# Side-chain changes in a minibinder against a Bacteroidota CoA-binding protein

The surface covered by the binder was formed largely by loops of the target, flanked by helical and strand residues, and mixed aromatic and aliphatic side chains with a few charges. The target was a CoA-binding protein from Bacteroidota, possibly a single domain of it, and the 63-residue minibinder met it with two helices.

Target sequence: MRTPSGETIVVLGASSKPFRYSYAAVKELAGNGYHVVAIGSTSGMIGDVEIFGSMSPDTKAHTATVYLSPGHQDMYERWLTGGNVKRIIFNPGTENIPLRKKLEEAGVEVIWGCTLVMLSTGGF

Starting binder: MEIERKIRDVITFIINVILGSIIMYKILKGNGELAEEMKKDRKLLKSYVKELIELLEELKKEQ

Predicted starting complex, target first:
Amino acid sequence: MRTPSGETIVVLGASSKPFRYSYAAVKELAGNGYHVVAIGSTSGMIGDVEIFGSMSPDTKAHTATVYLSPGHQDMYERWLTGGNVKRIIFNPGTENIPLRKKLEEAGVEVIWGCTLVMLSTGGF
Amino acid sequence: MEIERKIRDVITFIINVILGSIIMYKILKGNGELAEEMKKDRKLLKSYVKELIELLEELKKEQ
């Protein structure tokens, strides 16, 4: 794993529905020893990880992984560009070119990727 | 250079959808709800392939 175990990973667009990619991502991240902060519109649990409707502005993380369509990402832009994460992964269907440009200007590493693929291949 | 970058990005999106769906299939072990997620993946793939075709046609006109 490229990202050290124990790092905090924020999942934006988490879902308690077992067949969603974000559900699987939370499960796999937790199973790999990461501290997962799951943020989603519907409350619930993913294993032992609770889904919160909003994120504390004081939250810091190594990586944010996005499972939100571009139109739902605006509310996180300030946090993402505010020096709170080192890296962001845009999963398939979430790609946001205007936001990527702002993130790169803020020094955030931007990946067009799939978190599950990265975890499976050792590239996370 | 801009159009070549867009083409590279779209190819990356396509590869990630395909590989991601293979991993989800393994995780879900063929559960019935898998069909709904595969339907979404097929829609994304169709959209990305359409975008790739359009970019390739644009590149051909510039040649």
């Amino acid at each position: 794993m490229r990202t050290p175990s124990g790092e905090t990973i924020v999942v934006l667009g988490a879902s308690s529905k077992p067949f969603r990619y974000s559900y699987a991502a939370v499960k796999e991240l937790a199973g790999n020893g990461y501290h997962v902060v799951a943020i989603g519109s519907t409350s619930g649990m993913i294993g032992d990880v609770e889904i919160f409707g909003s994120m504390s502005p004081d939250t810091k993380a190594h990586t944010a992984t996005v499972y939100l369509s571009p139109g739902h990402q605006d509310m996180y832009e300030r946090w993402l560009t505010g020096g709170n994460v080192k890296r962001i992964i845009f999963n398939p269907g979430t790609e946001n070119i205007p936001l990527r440009k702002k993130l790169e200007e803020a020094g955030v590493e931007v990946i067009w990727g799939c978190t599950l693929v990265m975890l499976s291949t050792g590239g996370f | 250079m801009e159009i070549e970058r867009k083409i590279r990005d779209v190819i990356t999106f396509i590869i990630n959808v395909i590989l991601g769906s293979i991993i989800m299939y393994k995780i879900l072990k063929g559960n019935g709800e898998l069909a709904e997620e595969m339907k979404k993946d097929r829609k994304l793939l169709k959209s990305y392939v359409k975008e790739l075709i359009e970019l390739l046609e644009e590149l051909k006109k510039e040649q």

All structures and outcomes described here were computed, and none has been checked by experiment. Each mutant carried one change to the binder and was compared with the template, the best design up to that point.

## Polar contacts of the second helix

Aspartate in place of Lys40 was predicted to impair binding. The lysine had lain near the like charge of the target's Arg20, but the aspartate formed no salt bridge there and only grazed the target's Phe19. The binder's Phe13 also shifted from the target's Glu95 and Trp112 to Pro92, so altered seating may have outweighed any relief of repulsion.

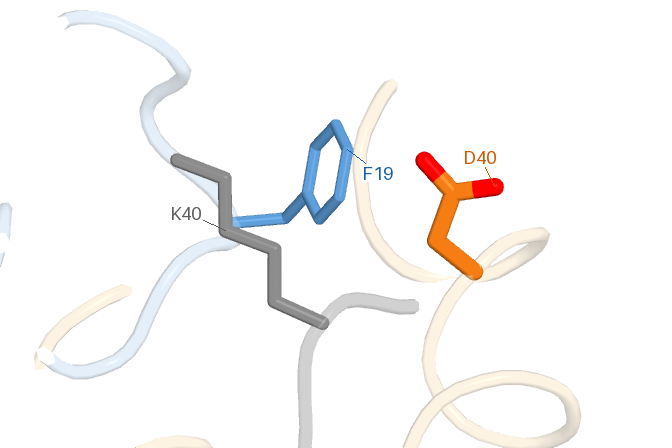
Aspartate in place of Lys40 near the target's Phe19, with the old binder laid onto the new pose, the old side chain gray, the new one orange and target residues blue. Dashes in these pictures mark polar contacts in a single prediction; the description keeps to bonds found in a majority of the models.

With leucine in place of Tyr48, computed binding went down. The tyrosine had hydrogen-bonded to the target's Glu95 and the backbone of Gly93. A leucine side chain can make neither bond, which may explain why the mutant could not be placed reliably on the target.

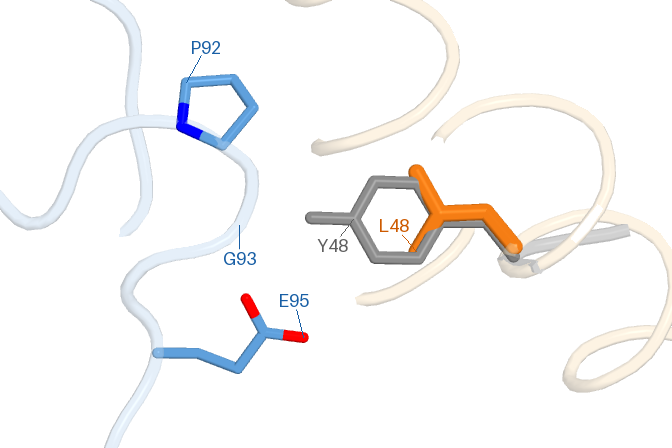
Leucine in place of Tyr48, with the target's Pro92, Gly93 and Glu95.

## The face of the first helix

Methionine in place of Leu28 left predicted binding essentially unchanged. The leucine had rested on the target's Phe19, and the longer, flexible methionine reached Pro18 as well, to no evident advantage. The starting design remained the template.

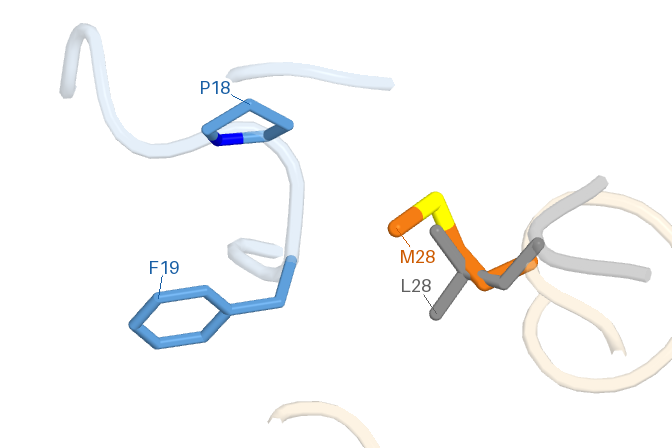
Methionine in place of Leu28, with the target's Pro18 and Phe19.

Phenylalanine in place of Gly20 brought a large predicted loss. The glycine had lightly touched the target's Tyr21, Cys114 and Val117, whereas the model found no convincing pose for the mutant. The helix probably lay too close to the target here to admit a ring.

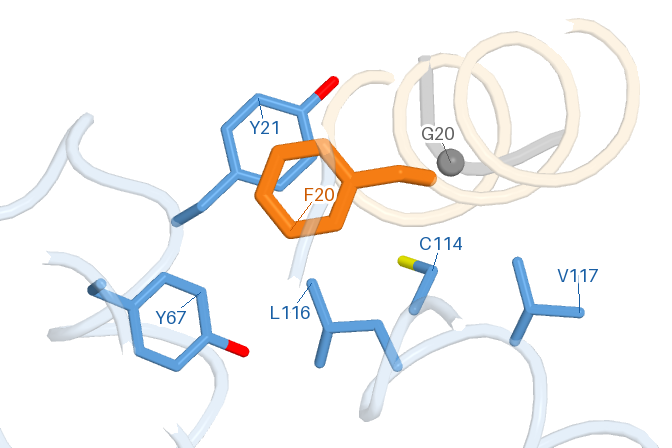
Phenylalanine in place of Gly20, laid onto the earlier pose among the target's Tyr21, Cys114 and Val117.

Methionine in place of Phe13 was predicted to improve binding, and this mutant became the template. Both side chains lay against the target's Glu95 and Trp112. The binder's Tyr48 gained packing on Glu95, while its Asn16 lost a hydrogen bond to the Trp112 backbone. A flexible chain perhaps fitted this surface more easily than a rigid ring.

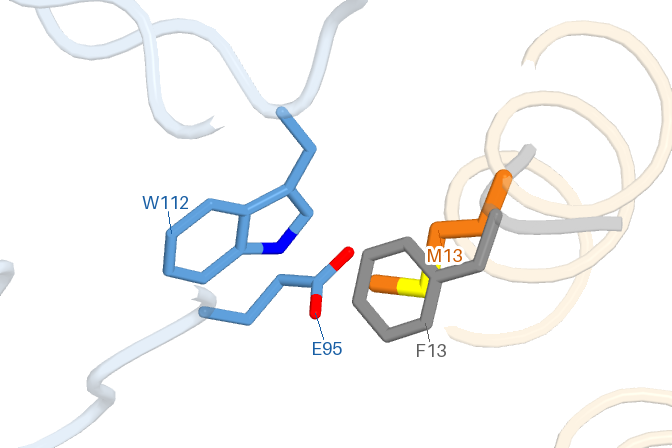
Methionine in place of Phe13, with the target's Glu95 and Trp112.

Valine in place of Asn16 made the design far less likely to bind, by the model. The asparagine had nestled against the target's Gly113 and Cys114, and the mutant's placement was uncertain. Valine, branched near the backbone and unable to hydrogen-bond through its side chain, may have suited neither the helix nor this close approach.

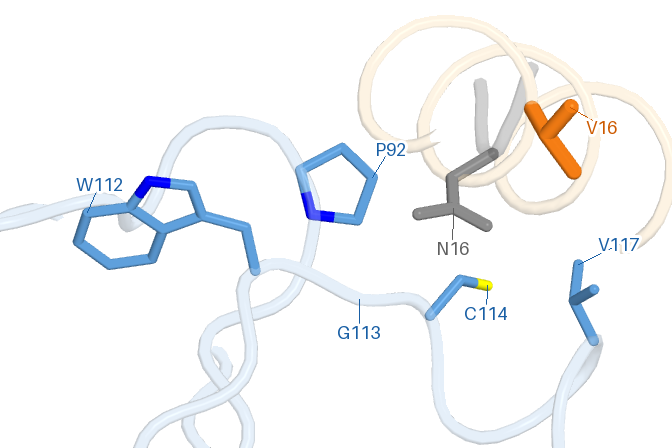
Valine in place of Asn16, laid onto the earlier pose near the target's Trp112, Gly113 and Cys114.

Threonine in place of Asp9 made little difference to computed binding. The aspartate had leaned on the target's Trp112, which the threonine only brushed, suggesting that this packing contributed little.

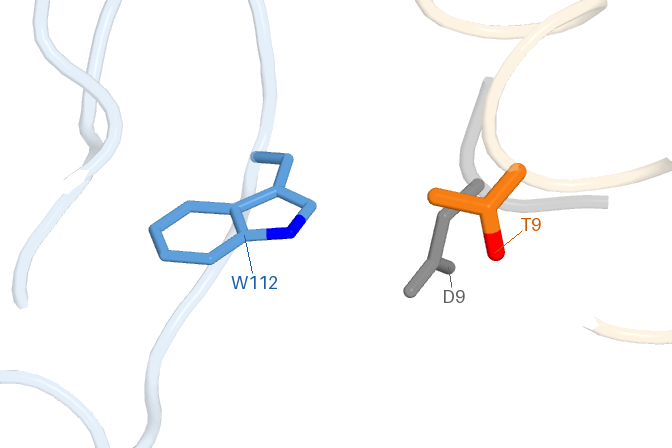
Threonine in place of Asp9, with the target's Trp112.

Arginine in place of Asp9 was likewise neutral in the model. It kept the packing on the target's Trp112 and added a salt bridge to Glu95. The position thus appeared tolerant of either charge, and the template retained its aspartate.

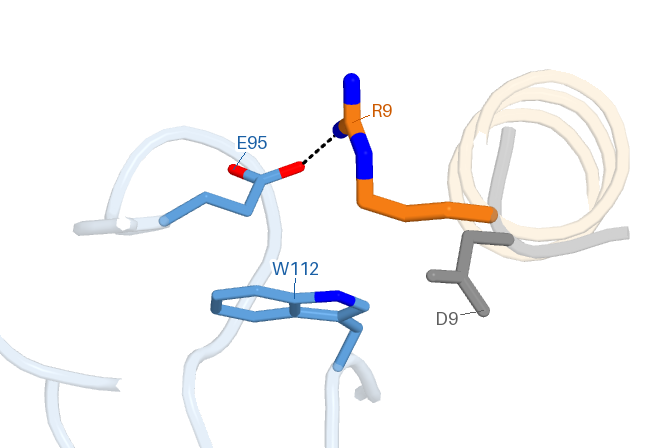
Arginine in place of Asp9, with the target's Glu95 and Trp112.

## Around the target's Phe19 and Tyr21

Tryptophan in place of Met24 was predicted to diminish binding. The methionine had spanned the target's Phe19, Tyr21, Ala24 and Leu116. The tryptophan kept the aromatic partners and hydrogen-bonded to the Phe19 backbone, but lost Ala24 and Leu116. The binder's Ser21 also lost its backbone hydrogen bond to Tyr21, suggesting that the bulky indole had disturbed the fit.

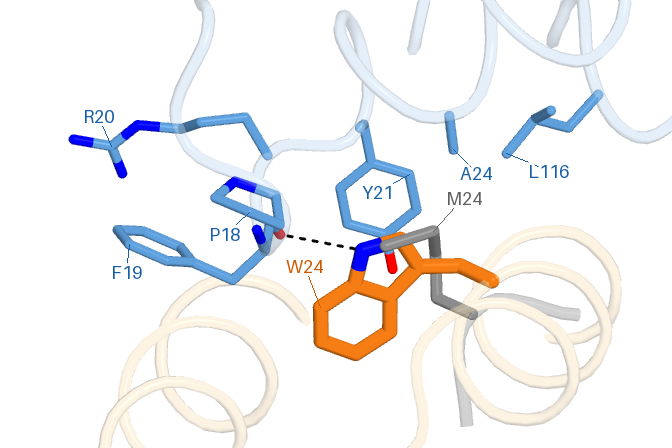
Tryptophan in place of Met24, with the target's Phe19, Tyr21, Ala24 and Leu116.

Glutamine in place of Glu37 gave a predicted gain and was carried forward. The second-helix glutamate had touched the target's Phe19 and Tyr21 and formed a salt bridge with Arg20; the glutamine kept only Tyr21. However, the binder's Gly20 gained a backbone hydrogen bond to Tyr21, and its Met13 and Tyr48 reached the target's Gly113 and Pro92, respectively. A neutral residue beside the aromatic rings may have allowed closer seating overall.

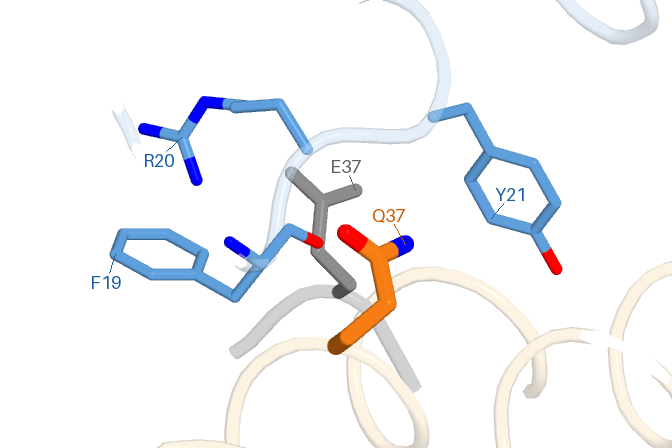
Glutamine in place of Glu37, with the target's Phe19, Arg20 and Tyr21.

Computed binding went up with glycine in place of Glu33, which also entered the template. The glutamate had pressed on the target's Phe19, and the glycine scarcely met it. The binder's Glu36 took up that contact, and its Arg5 formed a salt bridge with the target's Glu104. Removing a charged side chain beside the ring may have helped, although the contacts did not establish a cause.

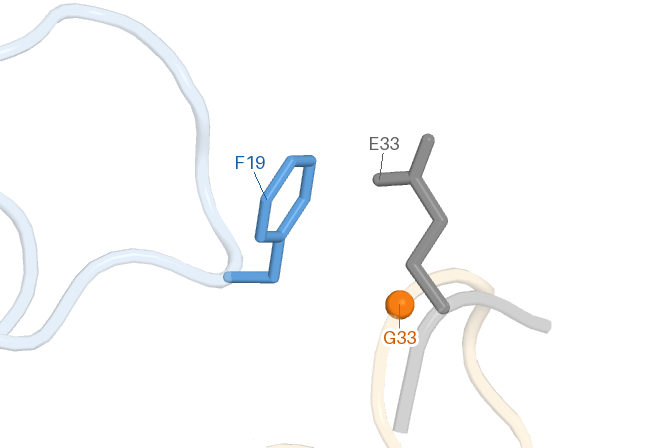
Glycine in place of Glu33, with the target's Phe19.

## The middle of the first helix

Tyrosine in place of Gly20 was predicted to impair binding severely. The backbone hydrogen bond to the target's Tyr21 survived, and the new ring lay against Tyr21, Pro92 and Cys114. Yet the binder's Met13 lost contact with the target's Asn91 and Pro92. As with phenylalanine, a ring here probably wedged the helix away from the surface.

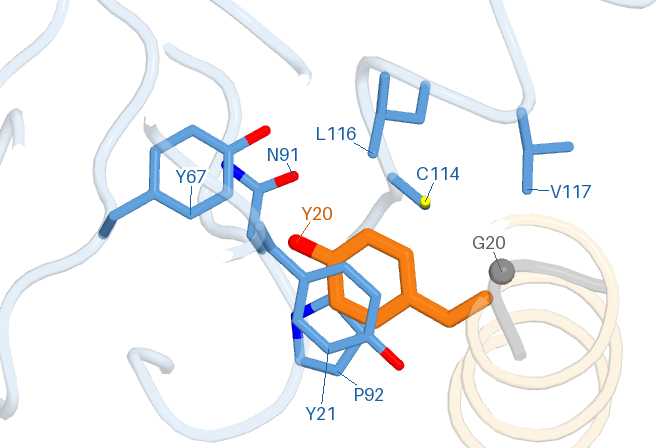
Tyrosine in place of Gly20, with the target's Tyr21, Pro92 and Cys114.

A predicted loss followed from valine in place of Ile23. The isoleucine had packed against Leu116 and Val117 on a target helix, whereas the valine, one carbon shorter, hardly reached them or Ser120. The binder's Ile27 gained contact with Leu116, but this apparently did not compensate for the looser hydrophobic fit.

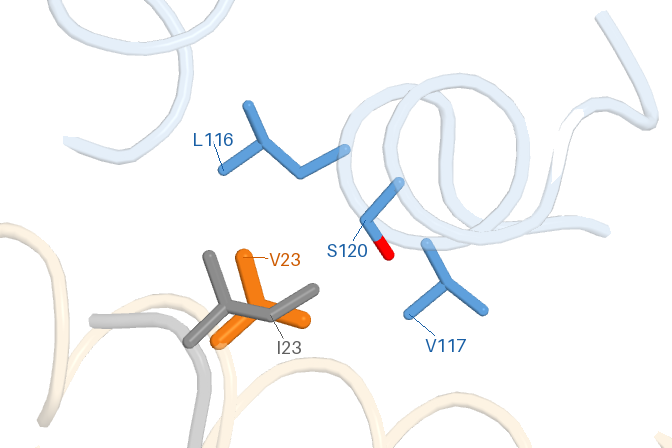
Valine in place of Ile23, with the target's Leu116, Val117 and Ser120.

## The surroundings of the target's Pro18–Tyr21 segment

Tyrosine in place of Gln37 neither raised nor lowered computed binding appreciably. The glutamine had rested on the target's Tyr21, while the larger ring only skimmed Phe19 and Tyr21. Since both neutral residues served similarly, removal of the original charge may have mattered more than shape. Glutamine was retained.

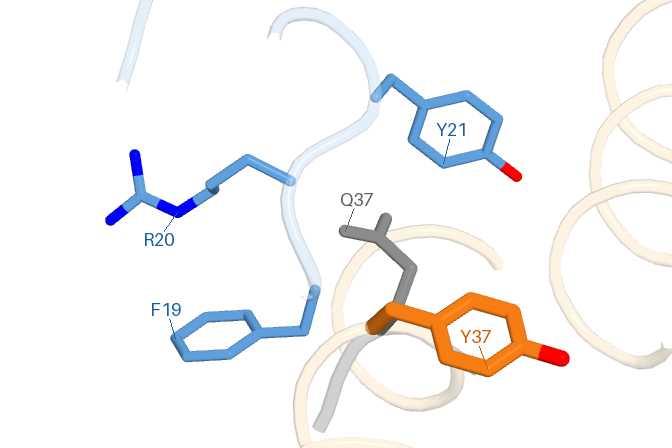
Tyrosine in place of Gln37, with the target's Phe19, Arg20 and Tyr21.

With glutamine in place of Lys40, the design was about as likely to bind, by the model. The like-charge pairing with the target's Arg20 disappeared, but the glutamine found no lasting partner, and the binder's Arg5 and Asp9 lost salt bridges to the target's Glu104 and Arg100. Neither neutralizing nor reversing the charge had helped, so the repulsion was probably minor, and lysine stayed.

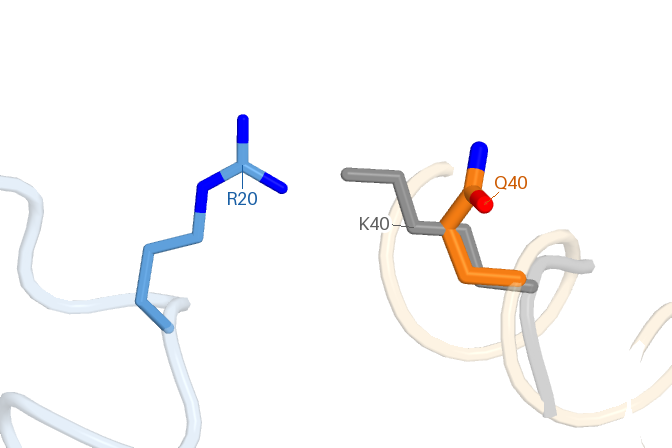
Glutamine in place of Lys40, with the target's Arg20.

Tyrosine in place of Asp41 lowered computed binding. The aspartate had both packed against and hydrogen-bonded to the target's Tyr21; the new ring preserved only the packing. Loss of that bond was a plausible cause, although the binder's Tyr48 also slipped off the target's Pro92.

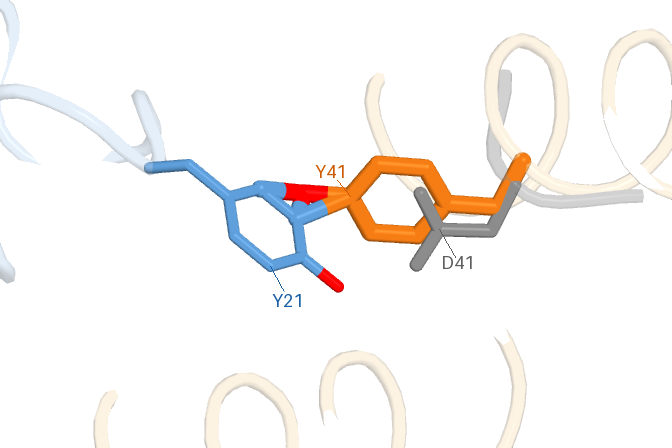
Tyrosine in place of Asp41, with the target's Tyr21.

Phenylalanine in place of Leu28 was predicted to boost binding and was adopted. Where leucine had met only the target's Phe19, the ring also covered Pro18. The binder's Ile27 and Asn31 gained contact with the target's Glu28 and Phe19, respectively, although the salt bridges from its Arg5 and Asp9 were lost. Methionine had reached Pro18 without benefit in an earlier template, so the flat aromatic face may have been what counted.

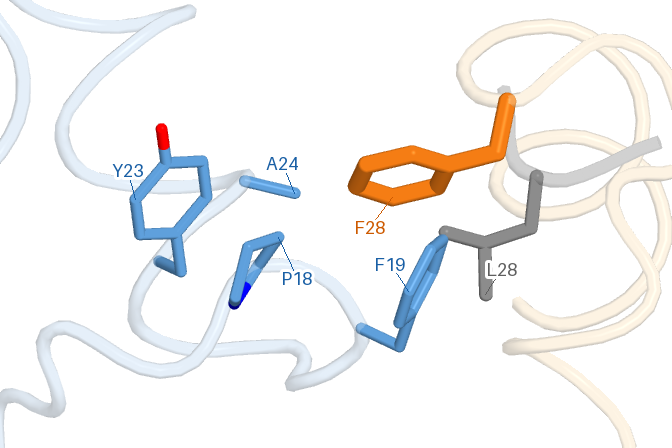
Phenylalanine in place of Leu28, with the target's Pro18 and Phe19.

## The interface as a whole

The best design combined Met13, Phe28, Gly33 and Gln37. Its interface was modelled with confidence, and it was predicted to be far more likely to bind than the starting design.

Final binder: MEIERKIRDVITMIINVILGSIIMYKIFKGNGGLAEQMKKDRKLLKSYVKELIELLEELKKEQ

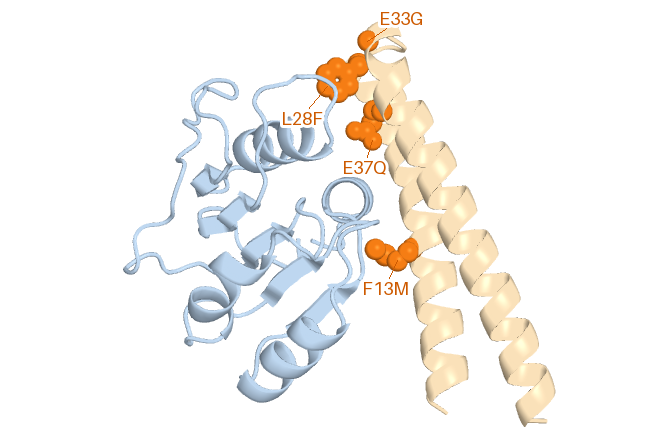
The final complex, with the target pale blue, the binder pale orange and the side chains that differ from the start as orange spheres.

On the binder's first helix, the predictions favored glycine at position 20 and asparagine at 16, where the helix passed close to the target's Cys114. Around them they favored fitted hydrophobic side chains: methionine at 13 across the target's Pro92 and Trp112, isoleucine at 23 on Leu116 and Val117, methionine at 24 between Tyr21 and Leu116, and phenylalanine at 28 over Pro18 and Phe19.

On the second helix, they favored the hydrogen bonds of Asp41 to the target's Tyr21 and of Tyr48 to its Gly93 and Glu95, together with glycine at 33 and a neutral residue at 37 over the original glutamates. Position 9 was permissive, and salt bridges were a poor guide to predicted binding. The changes to avoid, by the model, were above all a ring at 20 or valine at 16, followed by a shorter side chain at 23, tryptophan at 24, aspartate at 40, and replacements that removed the hydrogen bonds at 41 or 48.